How does a small protein grip a surface made mostly of loops, where greasy side chains lie among charges and exposed backbone? It has to cover the greasy patches while giving a partner to each polar group it takes out of water. That is the problem posed by this site on the Obg domain of the GTPase Obg from Dehalococcoides mccartyi.

The target sequence: MFDRVEINIKAGDGGSGKVSFRREKFVPYGGPDGGDGGDGGNVYLEADSGLYSLLNFKHKRVHKASNGEGGMGSRCTGHNGADLVIKVPVGTVATILEENGQKRVLADLAADGDRTLVAHGGQGGLGNTHFVSSTNQAPMLAQKGQPGGEYDLILELKLI

The starting design, a 64-residue minibinder: PNWNEIDAELIDEGAEQARENGLDVDRYAAAGRRVARRIKNGEASFDTMEELFAAVDEAVRELQ

Backbone model:
Amino acid sequence: MFDRVEINIKAGDGGSGKVSFRREKFVPYGGPDGGDGGDGGNVYLEADSGLYSLLNFKHKRVHKASNGEGGMGSRCTGHNGADLVIKVPVGTVATILEENGQKRVLADLAADGDRTLVAHGGQGGLGNTHFVSSTNQAPMLAQKGQPGGEYDLILELKLI
Amino acid sequence: PNWNEIDAELIDEGAEQARENGLDVDRYAAAGRRVARRIKNGEASFDTMEELFAAVDEAVRELQ
Repeated sequence: MFDRVEINIKAGDGGSGKVSFRREKFVPYGGPDGGDGGDGGNVYLEADSGLYSLLNFKHKRVHKASNGEGGMGSRCTGHNGADLVIKVPVGTVATILEENGQKRVLADLAADGDRTLVAHGGQGGLGNTHFVSSTNQAPMLAQKGQPGGEYDLILELKLI
Repeated sequence: PNWNEIDAELIDEGAEQARENGLDVDRYAAAGRRVARRIKNGEASFDTMEELFAAVDEAVRELQ
């Protein structure tokens, strides 16, 4: 007898960078001050000896880490998104369904506290402070954050 | 990171703030939006920051 579920996991997206300029009284041309976006949160699986079944996953199919926050003025980087740690029973085997339809065994979580990275959070985007050049001292560009990894997982637990 | 991930909405937000501070960035904002549109339409793609900057500089000159 074994227990088997399929879940969707999504790492957080990176936050976008900011286009902004310093606000100064009596100075009509403040330099760029847009900060970067924060990184999205990662998704991990972790074995927990207090868990004995995959039943909880049958009611919640989608598990998402937090997105990174957007960049801010004054060169302030947005906060990173919080990681998501998904607890599974000891002895759970995780398999990724890749975009090409192939399956890849990700991990065999055989001991309490075993942890594996499932998906990287997306990198935060650059704020306009990174786009200054000799010909452009007032850059109007900022980079969007990168998407976080998204995967379908098969979780299998052998009960015997 | 992907240099093709620039976004016209981010440019518009920055342009509004810059105008409130008295900065004349309108030509650079218009150039950035033009390049962002070309990327969105599949008409341009950039592998480096220098390629992106050259395209924006060219767009600035075209808008004179």

All structures and effects on binding here are computed predictions, with nothing measured at the bench. Mutations are always in the binder, and each mutant is compared with the reference, the best design so far.

If the binder carried Val56→Tyr, would it bind more strongly? Yes, it is predicted to, and this mutant becomes the reference. In helix 3, valine only grazes target Leu141. Tyrosine lies against target Asn136 and Leu141 and hydrogen-bonds to the backbone of Ala138 and Met140. The ring probably fills empty space while its hydroxyl satisfies the loop's polar edge.

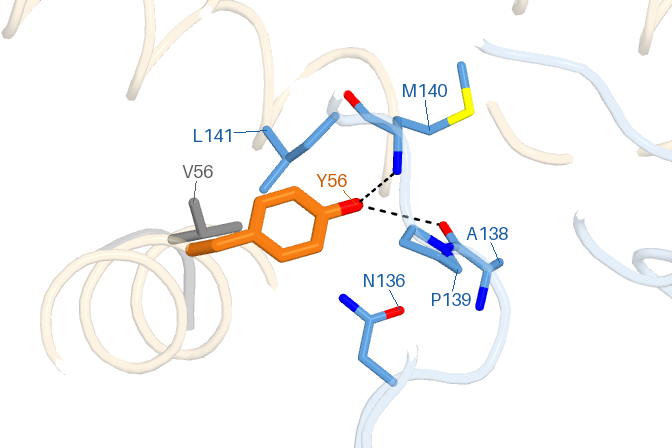
Val56→Tyr, with the old side chain gray, the new one orange and target residues, including Asn136, Ala138, Met140 and Leu141, blue. Dashes in these pictures mark polar contacts in a single prediction; the text follows the consensus of the predictions, so the two can differ.

What do Gly14→Ile and Asp57→Tyr together do to complex formation? It is predicted to be strongly disfavoured, so the reference stays. Binder Gly14, in helix 1, sits close to target Val19 and Met140, while binder Asp57 hydrogen-bonds to target Thr135. The mutant cannot be placed reliably; crowding, a lost hydrogen bond or both could be responsible.

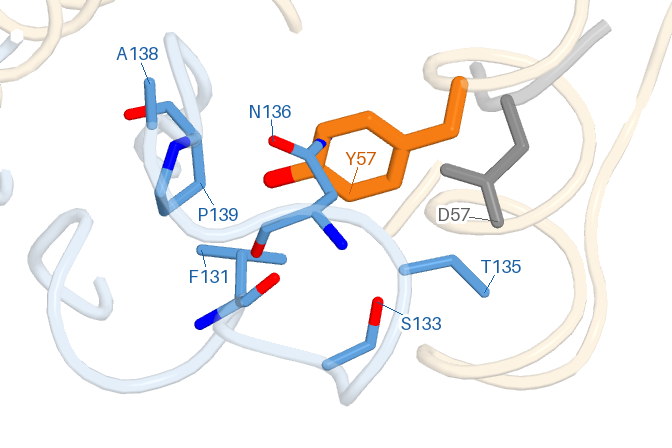
Asp57→Tyr, laid onto the reference pose, near target Ser133, Thr135 and Asn136.

With Glu5→Thr and Gln17→Val, would the complex be more or less stable? Less stable, by prediction, and neither is kept. Binder Glu5 pairs its backbone with that of target Lys144, and binder Gln17 brushes target Ser20. The mutant's binding arrangement is uncertain. Valine suits helices poorly, but either mutation could be at fault.

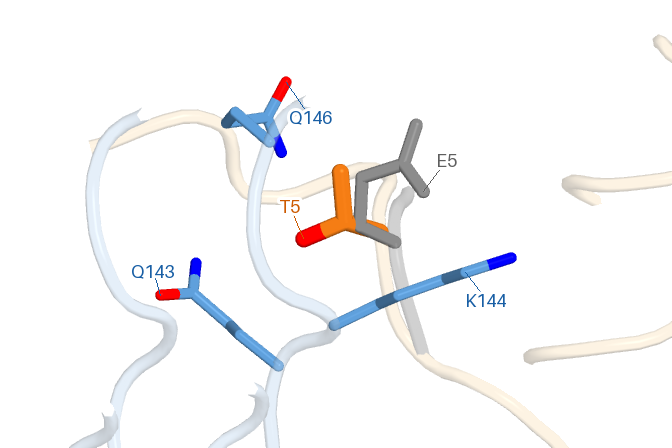
Glu5→Thr beside target Gln143, Lys144 and Gln146.

Would Val25→Phe strengthen binding? No, predicted binding stays about the same, and valine remains. From its loop, valine touches target Met140; phenylalanine also reaches Phe21, Tyr29 and Ala138, and binder Asp57 gains a hydrogen bond to target Ser133. Broader contact need not make a better design.

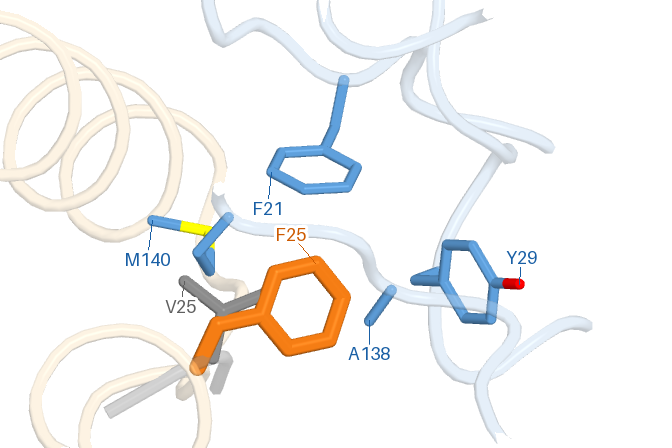
Val25→Phe among target Phe21, Tyr29, Ala138 and Met140.

How does complex formation respond to Glu5→Asn with Gln17→Glu? It is predicted to be favoured, and both carry forward. Binder Asn5 keeps the backbone pairing and adds hydrogen bonds to target Gln143 and the Lys144 backbone. Binder Glu17 trades a glancing contact with target Ser20 for a salt bridge with Lys18. Both look like better polar matches, though their contributions cannot be separated.

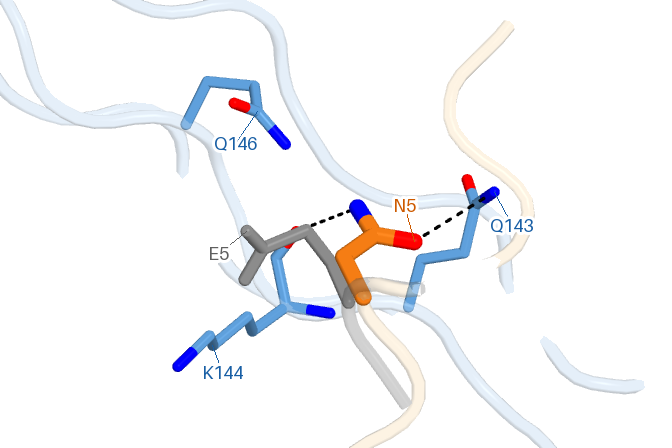
Glu5→Asn beside target Gln143, Lys144 and Gln146.

Would Gly14→Met make the complex more or less stable? Far less stable in the prediction, so glycine stays. Its light contact with target Val19 and Met140 gives way to a complex with no dependable arrangement. This single mutation suggests that helix 1 approaches the target too closely here for a bulky side chain.

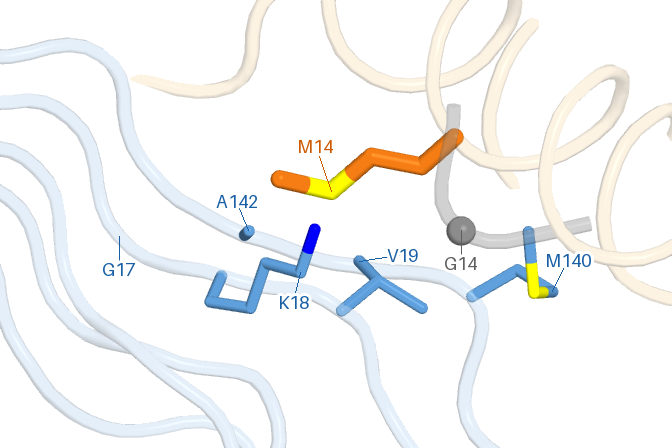
Gly14→Met near target Val19, Met140 and Ala142.

If the binder carried Tyr28→Ile, would it hold more tightly? No, modelled binding is much the same, and tyrosine stays. Both helix 2 side chains rest against target Tyr29, Ala138 and Met140, and binder Leu10 picks up target Gln143. Nonpolar bulk seems sufficient here, aromatic or otherwise.

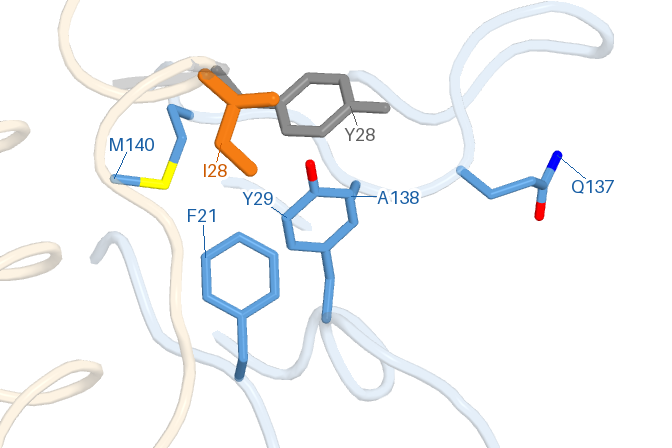
Tyr28→Ile with target Tyr29, Ala138 and Met140.

What should Asn21→Arg do to complex formation? It is predicted to leave it unaffected, and the reference stands. At the end of helix 1, asparagine makes a backbone hydrogen bond to target Arg23. Arginine leans on that residue and hydrogen-bonds to the backbone of target Phe21, with no evident net benefit.

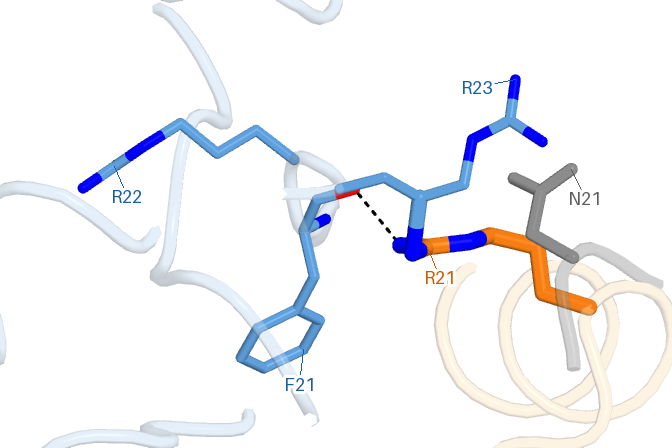
Asn21→Arg beside target Phe21, Arg22 and Arg23.

Is the complex more or less stable with Arg34→Lys? It is computed to be about equally stable, so arginine remains. Neither side chain at this helix 2 position makes lasting contact with the target, and the charge is conserved.

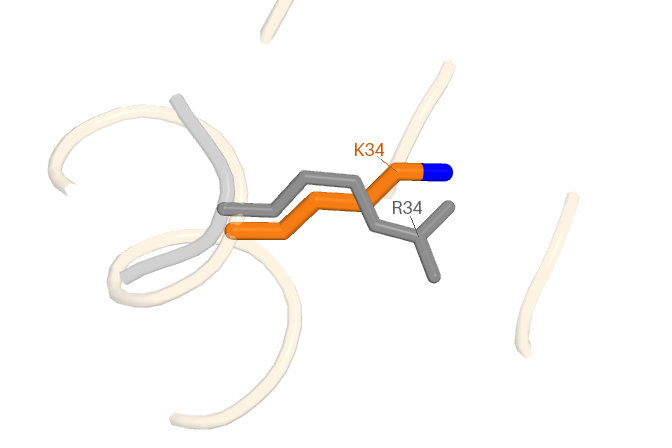
Arg34→Lys, with no target residue near enough to draw.

Would Asn21→Lys make binding stronger? Yes, predicted binding improves, and lysine joins the reference. Where asparagine offered a backbone hydrogen bond to target Arg23, lysine reaches the backbone of target Phe21, while binder Val25 loses contact with target Met140. Arginine makes a similar hydrogen bond without benefit, so the contacts do not explain lysine's advantage.

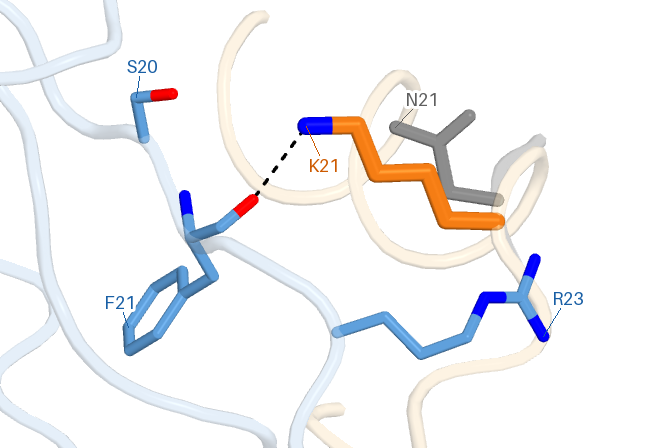
Asn21→Lys beside target Ser20, Phe21 and Arg23.

What does Asp7→Ala mean for complex formation? It is predicted to be heavily disfavoured, and aspartate stays. This loop residue only skims target Ala142 and Lys144, yet the mutant has no convincing placement. Such light contacts cannot explain the loss; perhaps aspartate organizes the binder's own turn into helix 1.

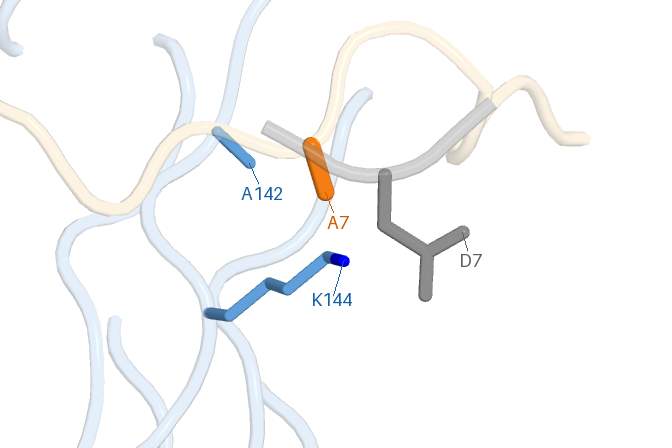
Asp7→Ala near target Ala142 and Lys144.

If Glu17→Tyr and Leu23→Trp went in, would stability rise or fall? It is predicted to fall steeply, and both are dropped. Binder Glu17 pairs with target Lys18, and binder Leu23 nestles among target Phe21, Arg23, Tyr29 and Gly30. No trustworthy complex emerges. Tyrosine gives up the charge and tryptophan may be too large, so either could contribute.

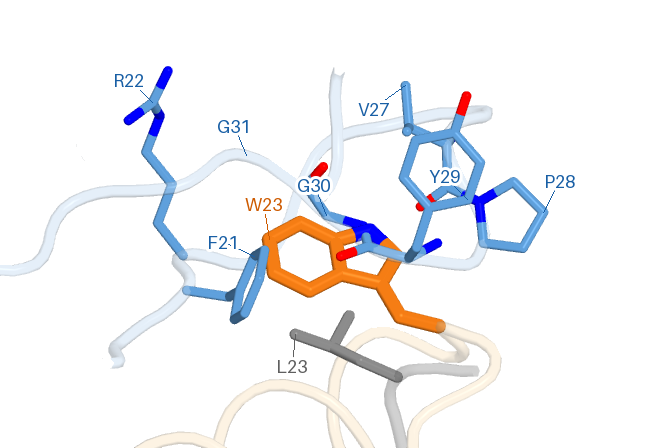
Leu23→Trp, laid onto the reference pose, among target Phe21, Pro28, Tyr29 and Gly30.

Would Trp3→His with Gly14→Tyr tighten binding? No, it is predicted to weaken greatly, and the reference holds. Histidine loses tryptophan's contacts with target Leu126 and Phe131. Tyrosine presses on target Val19 and Met140, and some contacts appear elsewhere, but binder Asn2 and Asn5 lose hydrogen bonds and binder Leu10 leaves target Ser16. Bulk replacing glycine may shift the binder, although the missing tryptophan could matter too.

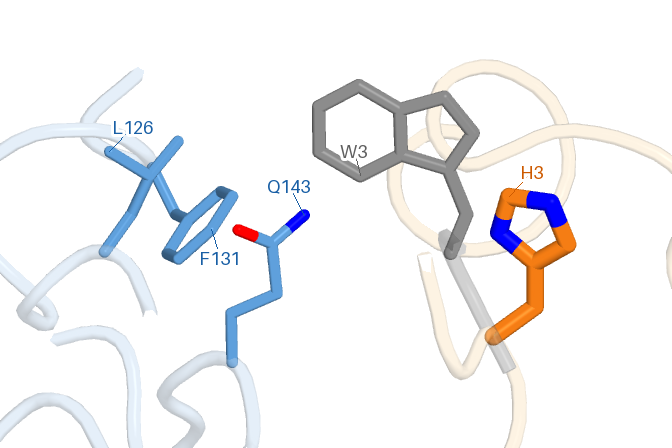
Trp3→His near target Leu126, Phe131 and Gln143.

How would Asn2→Asp affect complex formation? Hardly at all, the prediction says, and asparagine stays. Both residues hydrogen-bond to target Gln143 through their backbone, which probably makes the side chain's charge unimportant.

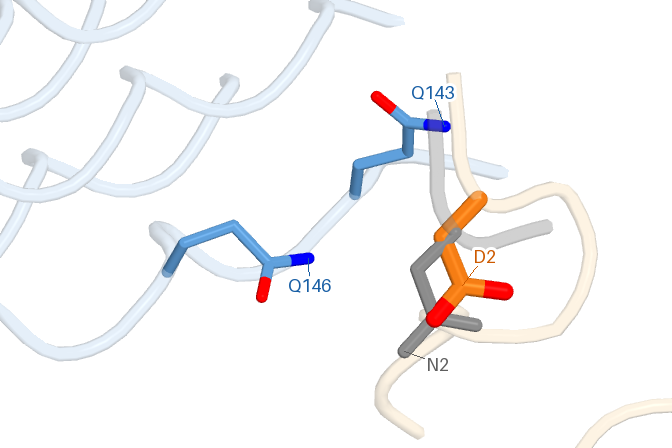
Asn2→Asp beside target Gln143 and Gln146.

Would Phe53→Tyr leave the complex more or less stable? About equally stable, as modelled, so it is not adopted. Either ring on helix 3 meets target Phe131 and Ser133. Tyrosine adds a hydrogen bond to the backbone of target His130, which may merely replace one with water.

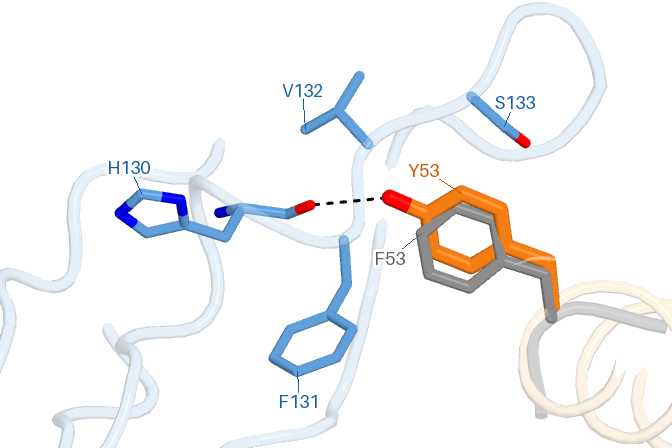
Phe53→Tyr with target His130, Phe131 and Ser133.

If the binder carried Phe53→Leu and Leu63→Gln, would binding strengthen? Yes, it is expected to, and both enter the reference. Binder Leu53 keeps the contact with target Phe131 but loses Ser133, while binder position 63 has no steady contact before or after. The contacts do not explain the gain, and neither mutation can claim it alone.

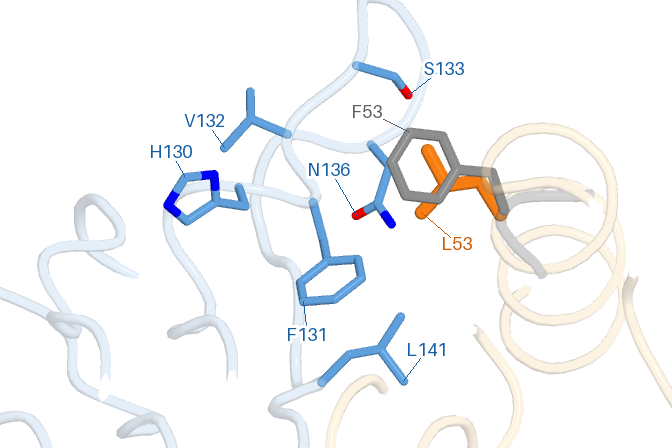
Phe53→Leu near target Phe131, Ser133 and Leu141.

What happens to complex formation with Trp3→Phe and Leu23→Glu? It is predicted to be disfavoured, and neither is kept. Phenylalanine leaves target Leu126 and Phe131, just brushing Gln143. Glutamate exchanges leucine's packing for a hydrogen bond to the backbone of target Tyr29, and neighbouring binder residues lose their links to target Arg23 and Pro28. New packing by binder Ile6, Leu10 and Ile11 apparently cannot compensate.

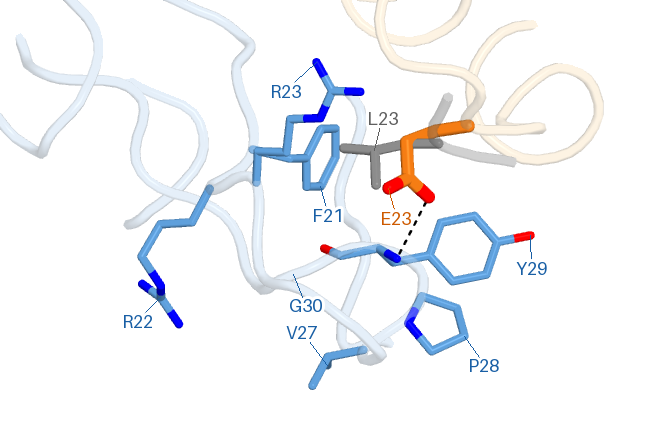
Leu23→Glu among target Phe21, Arg23, Pro28 and Tyr29.

With Asp24→Ser, is the complex more or less stable? Its predicted stability is about equal, and aspartate stays. Both loop residues rest on target Pro28 and form the same backbone-to-backbone hydrogen bond, so the charge appears dispensable.

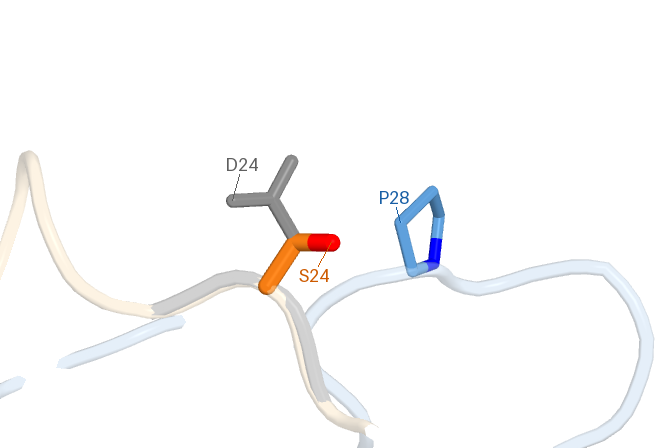
Asp24→Ser beside target Pro28.

The best design overall carries Glu5→Asn, Gln17→Glu, Asn21→Lys, Phe53→Leu, Val56→Tyr and Leu63→Gln. It is predicted to bind far better than the start, with a confidently modelled interface.

Its sequence: PNWNNIDAELIDEGAEEAREKGLDVDRYAAAGRRVARRIKNGEASFDTMEELLAAYDEAVREQQ

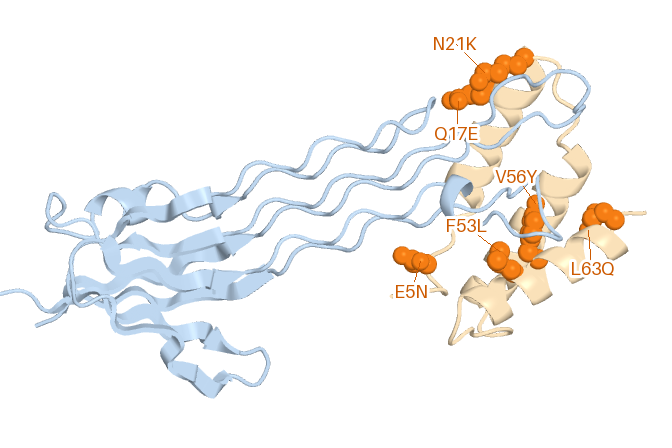
The final complex, with the target pale blue, the binder pale orange and side chains that differ from the start as orange spheres.

So what does this target want? The predictions favour nonpolar cover edged with well-placed polar groups. Binder Tyr56 supplies both along the target loop from Asn136 to Leu141. Binder Trp3 covers target Leu126 and Phe131, and binder Leu23 fits beside target Phe21 and Tyr29, while the binder's Ile6, Leu10, Ile11, Tyr28, Leu52 and Leu53 extend the packing. The favoured polar set is binder Asn5 for target Gln143 and Lys144, binder Glu17 for target Lys18, and binder Lys21 for the backbone of target Phe21.

The predictions also favour keeping binder Gly14 and Asp7, where single mutations are very costly. They argue against replacing binder Trp3 or Leu23, though only through paired mutations. Finally, avoid judging a mutant by added contacts alone, since an extra ring or hydrogen bond often leaves predicted binding where it was.